# Side-chain swaps in a minibinder against ribosomal protein uS8c

The target, small ribosomal subunit protein uS8c from Phaeodactylum tricornutum: MVNDTISDMLTRIRNANMVKHQIVQIPASKMSLAIAEILKQEGFIGDFETYSENEKKYLLISLKYVGKLRKPVICKIERVSKPGLRVYSNSKKLPRILDNLGIAIISTSKGVMTNLKAKELGIGGEVLCYIW

The starting minibinder, 94 residues long: NEEEEAEKQEILQIQLDIALFLTVKLLRIGKEKRGLSEELAEKVIKEVIKLKDEALNPASGMSFEEFVERAEKIFKDLGLDPSITEEIINAMRQ

Structure prediction before any mutation:
Amino acid sequence: MVNDTISDMLTRIRNANMVKHQIVQIPASKMSLAIAEILKQEGFIGDFETYSENEKKYLLISLKYVGKLRKPVICKIERVSKPGLRVYSNSKKLPRILDNLGIAIISTSKGVMTNLKAKELGIGGEVLCYIW
Amino acid sequence: NEEEEAEKQEILQIQLDIALFLTVKLLRIGKEKRGLSEELAEKVIKEVIKLKDEALNPASGMSFEEFVERAEKIFKDLGLDPSITEEIINAMRQ
């Protein structure tokens, strides 16, 4: 039983990157798929696929590495808002990460999006995680 | 020794994970472009997962090449289109 599916997803990605695995499997949910789409759009992962087994749906993510040393493209992932301590930001206070090298993923009334898109739309939301 | 066996098992796990990813991807394309049924695609995926679990059992002694050969037989026995079968098997071997 997983009480914070976002934290579970991020931990699986961190662990897979640490050992330089090419593929990581994550339980599929509306939230994990939304996060995976943003990661692909922002260039942090290669691609993702879904499949079903025994009425459970799974997400397979192809991880990216760069250079001859195969350094993970995802440098760091940090869970921000959690069930016991929610973190919100308005459009004027949306956080900047690592001198604009990273992104924040924000849950808004208009859907899950990056901090930059939320700022363009002039809306705030719950800060789910930082990625850089 | 135990470190060497653990490294071989991890390499095999990486190969099998990639093989599953490629299978899922090429079956999705087959569903979208070549009339492959969702039912058959799910059945193929289920059997590949079962074979992967078997291969990861250290007592099996299954090599990655043996996995690919047995996967090909499974695809043919299930009636998967020969051209889709060939695409998946070639992808696994690269």
């Amino acid at each position: 039983m997983v009480n914070d599916t976002i934290s579970d997803m991020l931990t699986r990605i961190r662990n897979a990157n640490m050992v330089k695995h090419q593929i990581v499997q994550i339980p599929a949910s509306k939230m994990s798929l939304a996060i995976a789409e943003i990661l692909k759009q922002e260039g942090f992962i290669g691609d993702f696929e879904t499949y079903s087994e025994n009425e459970k749906k799974y997400l397979l993510i192809s991880l990216k590495y760069v250079g001859k040393l195969r350094k993970p493209v995802i440098c760091k992932i940090e869970r921000v808002s959690k069930p016991g301590l929610r973190v919100y930001s308005n459009s004027k206070k949306l956080p900047r990460i690592l001198d604009n090298l990273g992104i924040a993923i924000i849950s808004t009334s208009k859907g899950v999006m990056t901090n930059l898109k939320a700022k363009e739309l002039g809306i705030g939301g719950e800060v789910l995680c930082y990625i850089w | 020794n135990e470190e060497e066996e653990a490294e071989k098992q991890e390499i095999l796990q990486i190969q099998l994970d990639i093989a599953l990813f490629l299978t899922v991807k090429l079956l999705r394309i087959g569903k979208e472009k070549r009339g492959l049924s969702e039912e058959l695609a799910e059945k193929v995926i289920k059997e590949v997962i079962k074979l992967k679990d078997e291969a990861l059992n250290p007592a099996s002694g299954m090599s990655f090449e043996e996995f690919v050969e047995r996967a090909e037989k499974i695809f043919k026995d299930l009636g998967l289109d020969p051209s889709i079968t060939e695409e998946i098997i070639n992808a696994m071997r690269q």

The site lay mainly on the target's strands, taking in Ile23, the stretch from Asp47 to Glu53, Leu60 and Ser62, with the loop residues His21 and Gln22 alongside. The binder met this mixture of nonpolar, polar and acidic groups with its first two helices. All structures and binding effects described here were predicted by computation, and none was measured in an experiment. Each step made one swap in the best design so far and was judged against that design.

## Helix 1 across the strands and loop

In the first step, the binder variant changing lysine 25 to asparagine showed far poorer predicted binding. Lys25, on helix 1, had rested against the target's Glu49, whereas with asparagine the binder could not be placed reliably on the target. A long, positively charged side chain probably suited this acidic surface better than a short, neutral amide. Lys25 was retained.

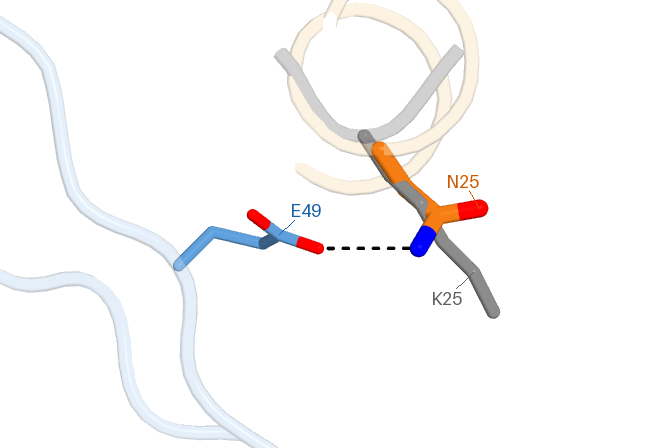
The lysine 25 to asparagine swap, with the old side chain in gray, the new one in orange and the target's Glu49 in blue. Dashes in these pictures mark polar contacts in a single prediction; the description keeps to bonds found in a majority of the models.

Modelled binding strength for the isoleucine 18 to lysine variant seemed lower than for the starting design. Ile18 had lain against Gln22 in the target's loop, while lysine only grazed Gln22 and Ile23. Elsewhere, the binder's Glu10 lost its hydrogen bond to target His21, and its Leu20 lost contact with target Leu60. The cost may have come from this wider loosening as much as from position 18 itself, and the swap was dropped.

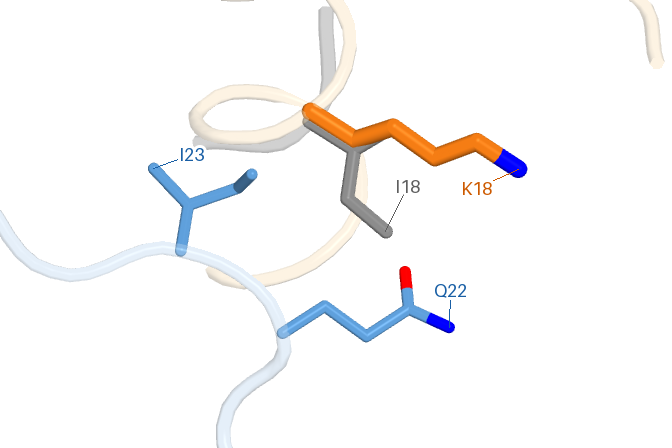
Isoleucine 18 to lysine, shown with the target's Gln22 and Ile23.

Applied to the starting design, phenylalanine 21 to tyrosine was predicted to be binding-neutral. Phe21 sat in the middle of the interface, against the target's Ile23, Phe48, Glu49, Leu60 and Ser62. Tyrosine kept these contacts except for Phe48, suggesting that the shared aromatic ring did the work and the hydroxyl brought no net benefit. Phenylalanine stayed.

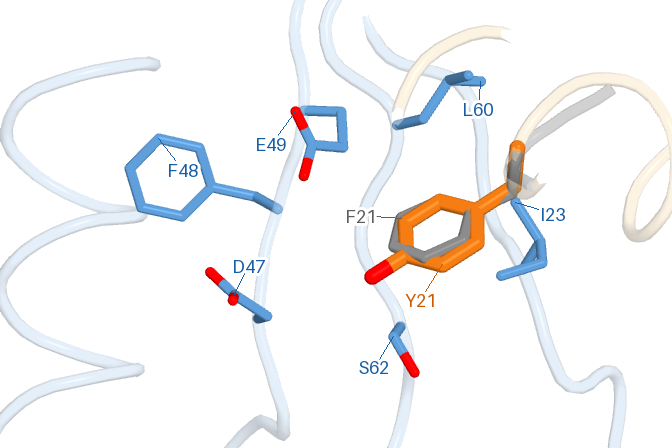
Phenylalanine 21 to tyrosine, among target residues Ile23, Asp47, Phe48, Glu49, Leu60 and Ser62.

At the same position, the phenylalanine 21 to lysine variant showed much poorer computed binding. The ring's broad contact with the strands gave way to a complex with no dependable arrangement. Lysine lacks a flat nonpolar face, and its charge would presumably have been costly to bury beside the target's Ile23 and Leu60. The swap was discarded.

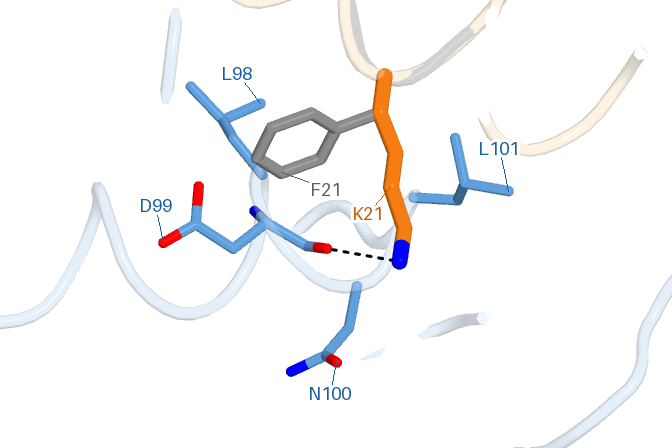
Phenylalanine 21 to lysine, with the old binder overlaid on the new pose and target residues Leu98, Asp99, Asn100 and Leu101 drawn.

## Around the target's Glu49 and Tyr51

For isoleucine 49 to phenylalanine, on the binder's helix 2, predicted binding strength seemed level with the best design so far. Isoleucine had touched the target's Tyr51 and Glu53, and phenylalanine kept only Tyr51. Helix 1 also changed partners: binder Glu10 traded its hydrogen bond with target His21 for a salt bridge with target Arg70, and binder Gln13 met His21. The binder's Ile14 moved from His21 to target Gln22, which lost its contact with binder Ile18. These gains and losses apparently cancelled, and Ile49 remained.

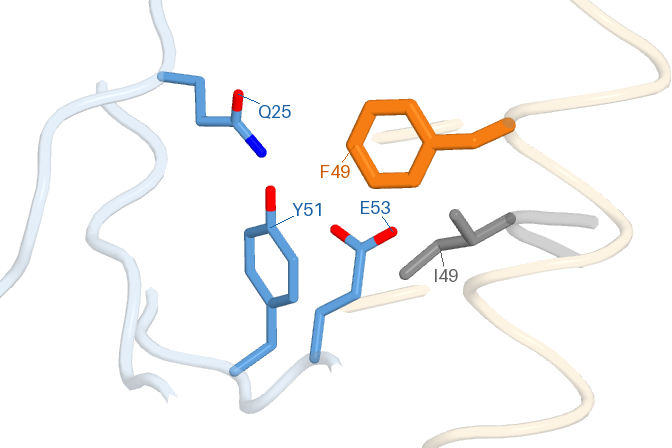
Isoleucine 49 to phenylalanine, with the target's Gln25, Tyr51 and Glu53.

Changing arginine 28 to glutamate, on helix 1, strongly disfavored binding in the model. Arg28 had lain along the target's Glu49 and formed a salt bridge with it, but the variant had no trustworthy placement. The likely reason was that reversing the charge removed an attraction and set one carboxylate opposite another. Arg28 was kept.

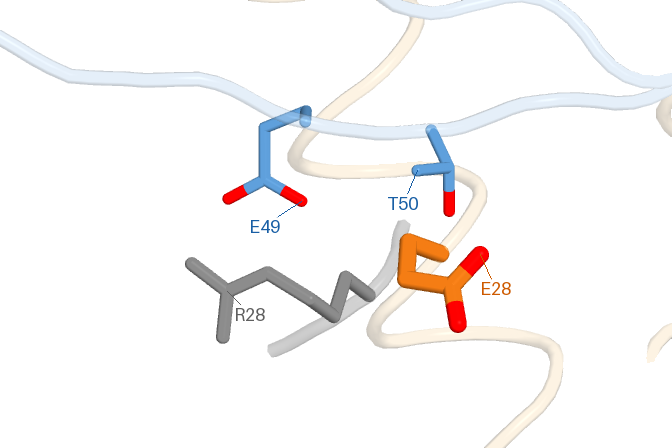
Arginine 28 to glutamate, with the target's Glu49 and Thr50.

The isoleucine 45 to phenylalanine variant showed far poorer predicted binding. Ile45, on helix 2, had fitted against the target's Tyr51, and after the swap the binder's position became uncertain. The larger, rigid ring may have had too little room there, although no reliable structure was available to confirm a clash. The swap was not adopted.

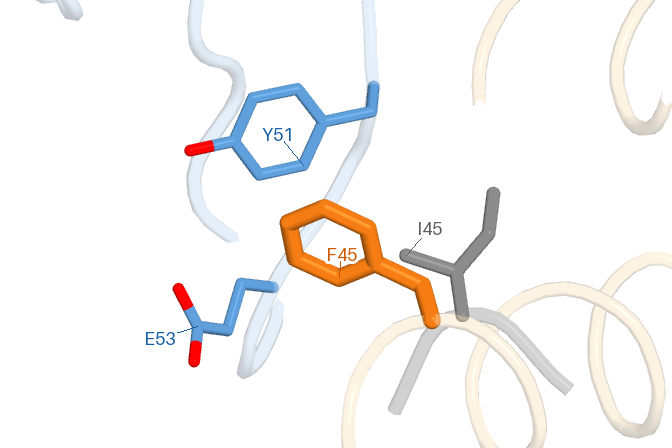
Isoleucine 45 to phenylalanine, with the target's Tyr51 and Glu53.

Computed binding strength for isoleucine 45 to valine seemed about equal to that of the starting design. Valine, one carbon smaller and likewise branched, still reached the target's Tyr51. Together with the previous step, this suggested that the position tolerated a small trim much better than added bulk. The starting sequence remained the best design so far.

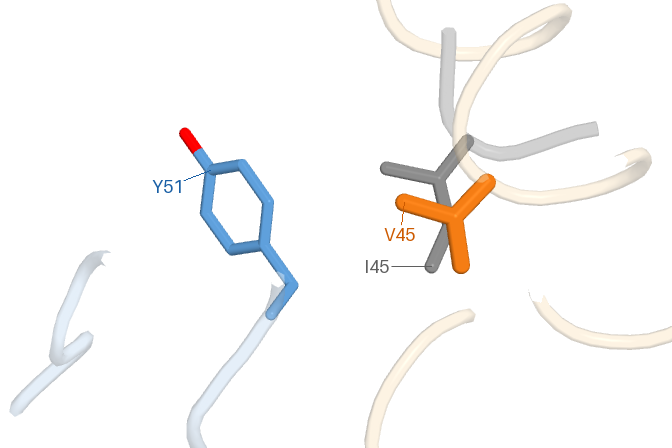
Isoleucine 45 to valine, beside the target's Tyr51.

## The early turns of helix 2

Swapping glutamate 39 to lysine slightly disfavored predicted binding. Neither side chain made a lasting contact with the target, although the binder's Val24 lost touch with target Tyr51 in the variant. The contacts did not explain how the swap produced that change, and Glu39 was left in place.

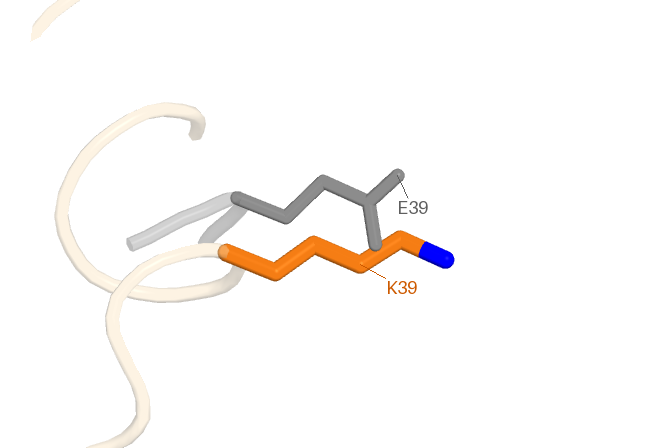
Glutamate 39 to lysine, with no target residue near enough to be drawn.

The glutamate 42 to glutamine variant showed slightly better modelled binding. Glu42 had no consistent partner on the target, whereas glutamine brushed the target's Ser52. Removing a negative charge near an acidic strand may have eased the approach, and the amide could also donate hydrogen bonds, which a carboxylate cannot. Gln42 was carried forward.

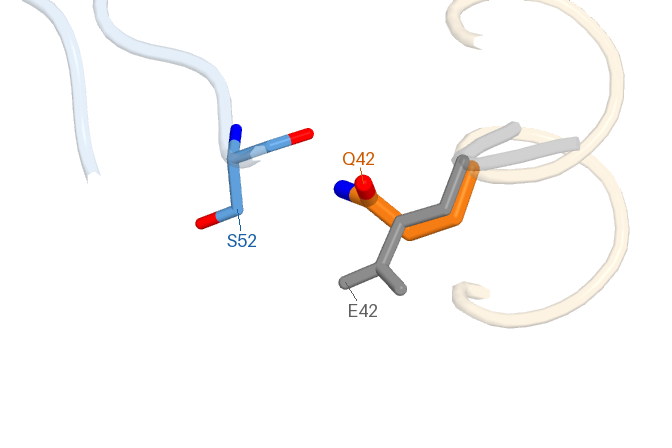
Glutamate 42 to glutamine, with the target's Ser52.

## Helix 1 at the target's His21 and Gln22

With Gln42 in place, predicted binding strength for isoleucine 18 to valine seemed slightly higher than for the best design so far. Valine leaned on the target's Gln22 just as isoleucine had. A smaller side chain may have sat more easily against the loop, but the unchanged contact offered no clear explanation. Val18 joined Gln42 in the design.

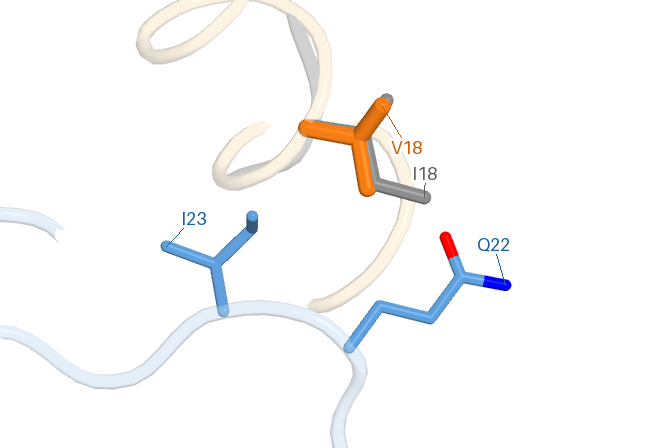
Isoleucine 18 to valine, with the target's Gln22 and Ile23.

Applied to that design, isoleucine 14 to asparagine favored binding in the prediction. Ile14 had simply rested against the target's His21. Asparagine preserved that contact and added hydrogen bonds to the backbone and side chain of target Gln22. Loops often leave polar groups exposed, and the gain plausibly came from an amide pairing with groups that a hydrocarbon side chain could not satisfy. Asn14 was carried forward.

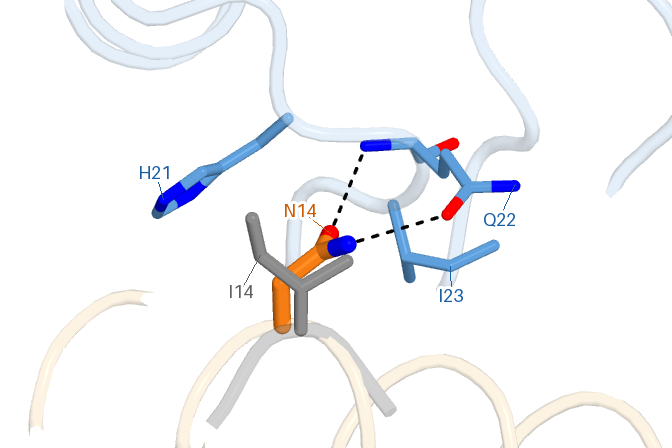
Isoleucine 14 to asparagine, with the target's His21, Gln22 and Ile23.

## Around the target's Tyr51, Glu53 and Leu60

The leucine 20 to phenylalanine variant showed slightly better computed binding. In the best design so far, Leu20 on helix 1 touched the target's Tyr51 and Leu60, and phenylalanine kept the same partners. The binder's Gln42 also gained a hydrogen bond to the backbone of target Ser52. The ring may have covered this nonpolar patch more fully and helped helix 2 settle against the strand. Phe20 was added to the design.

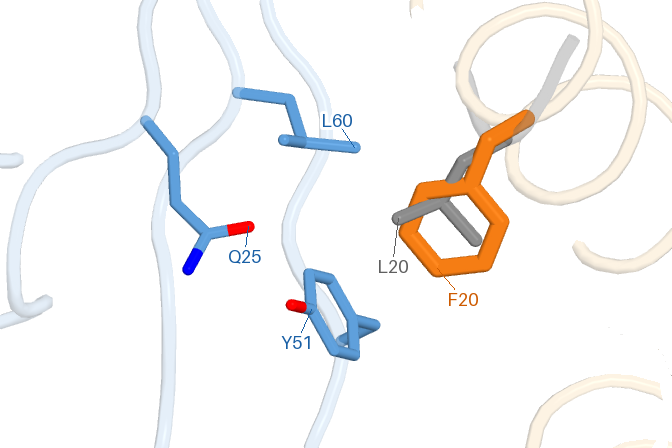
Leucine 20 to phenylalanine, with the target's Gln25, Tyr51 and Leu60.

Expected binding strength for isoleucine 49 to lysine seemed level with the best design so far. Lysine gave up the contact with target Tyr51 but stayed against target Glu53 and formed a salt bridge with it. However, the binder's Asp53 came close to that same negative charge. Binder Asn14 also lost its packing and side-chain hydrogen bond with target Gln22, and binder Gln42 lost its bond to the target's Ser52 backbone. These costs appeared to offset the new ion pair, and Ile49 stayed.

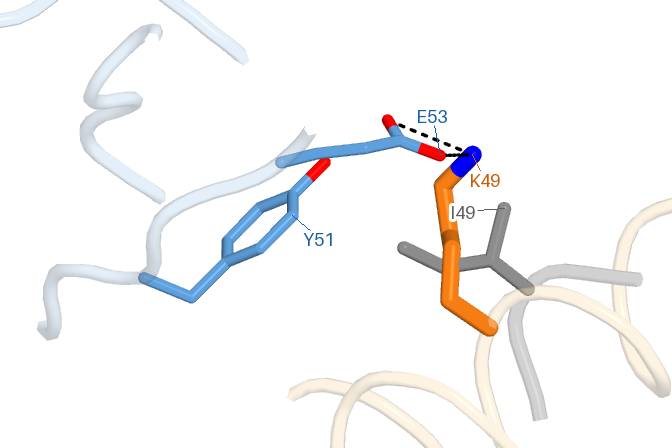
Isoleucine 49 to lysine, with the target's Tyr51 and Glu53.

## Helix 1 from the loop contact to the amino terminus

Changing valine 18 to lysine was binding-neutral in the model. Valine's contact with target Gln22 was replaced by a glancing approach to Gln22 and Ile23. The binder's Glu10 came to rest on target His21, while its Asn14 lost the hydrogen bond to the Gln22 side chain. Lysine here had lowered predicted binding in the starting design, so its effect seemed to depend on the surrounding sequence, perhaps because Asn14 now helped hold the loop through its backbone. Val18 was retained.

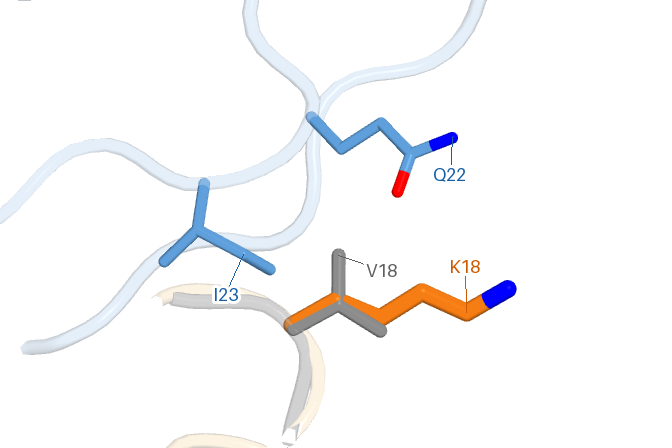
Valine 18 to lysine, with the target's Gln22 and Ile23.

The glutamate 2 to proline variant showed essentially unchanged predicted binding. Position 2 lay at the very start of helix 1, and neither residue had a persistent contact with the target. Proline disrupts the middle of a helix but is often tolerated in its first turn, which may account for the result. The swap was not kept.

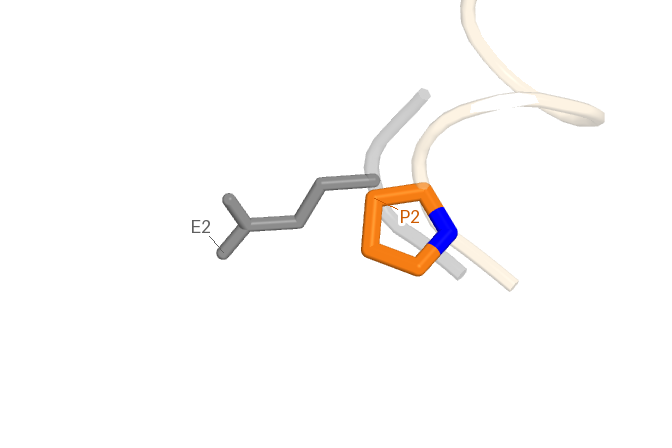
Glutamate 2 to proline, with no target residue close enough to show.

## The whole interface

The best design overall combined glutamate 42 to glutamine, isoleucine 18 to valine, isoleucine 14 to asparagine and leucine 20 to phenylalanine. Asn14 gave the clearest single gain and the others were slight, yet together they produced far better predicted binding than the starting design, with a confidently modelled interface.

The final sequence: NEEEEAEKQEILQNQLDVAFFLTVKLLRIGKEKRGLSEELAQKVIKEVIKLKDEALNPASGMSFEEFVERAEKIFKDLGLDPSITEEIINAMRQ

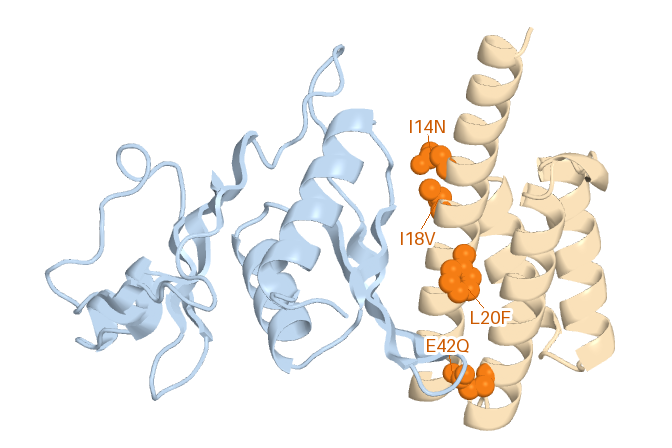
The final complex, with the target in pale blue, the binder in pale orange and the side chains that differ from the start as orange spheres.

The predictions favored a binder with a nonpolar center laid across the target's strands. Binder position 21 called for an aromatic ring, either phenylalanine or tyrosine, and phenylalanine was slightly preferred to leucine at position 20, against target Tyr51 and Leu60. A compact branched residue, isoleucine or valine, suited position 45. The binder's Val24 and Asp17 also touched the strands in the final complex, but neither was varied.

Around that center, the predictions favored complementary charges and hydrogen bonds. Positive side chains at binder positions 25 and 28 formed salt bridges with target Asp47 and Glu49, respectively, in the final model. Neutral amides did well at positions 14 and 42, where they bonded to target Gln22 and the Ser52 backbone, and valine had a slight edge over isoleucine at position 18. Position 49 accepted isoleucine, phenylalanine or lysine with little net change.

The changes to avoid most, according to the predictions, were lysine in place of the ring at binder position 21, a short neutral residue at 25, a negative charge at 28 and a bulky ring at 45. Added contacts also needed weighing against the rest of the interface, since even a new salt bridge brought no predicted gain when hydrogen bonds and packing were lost along with it.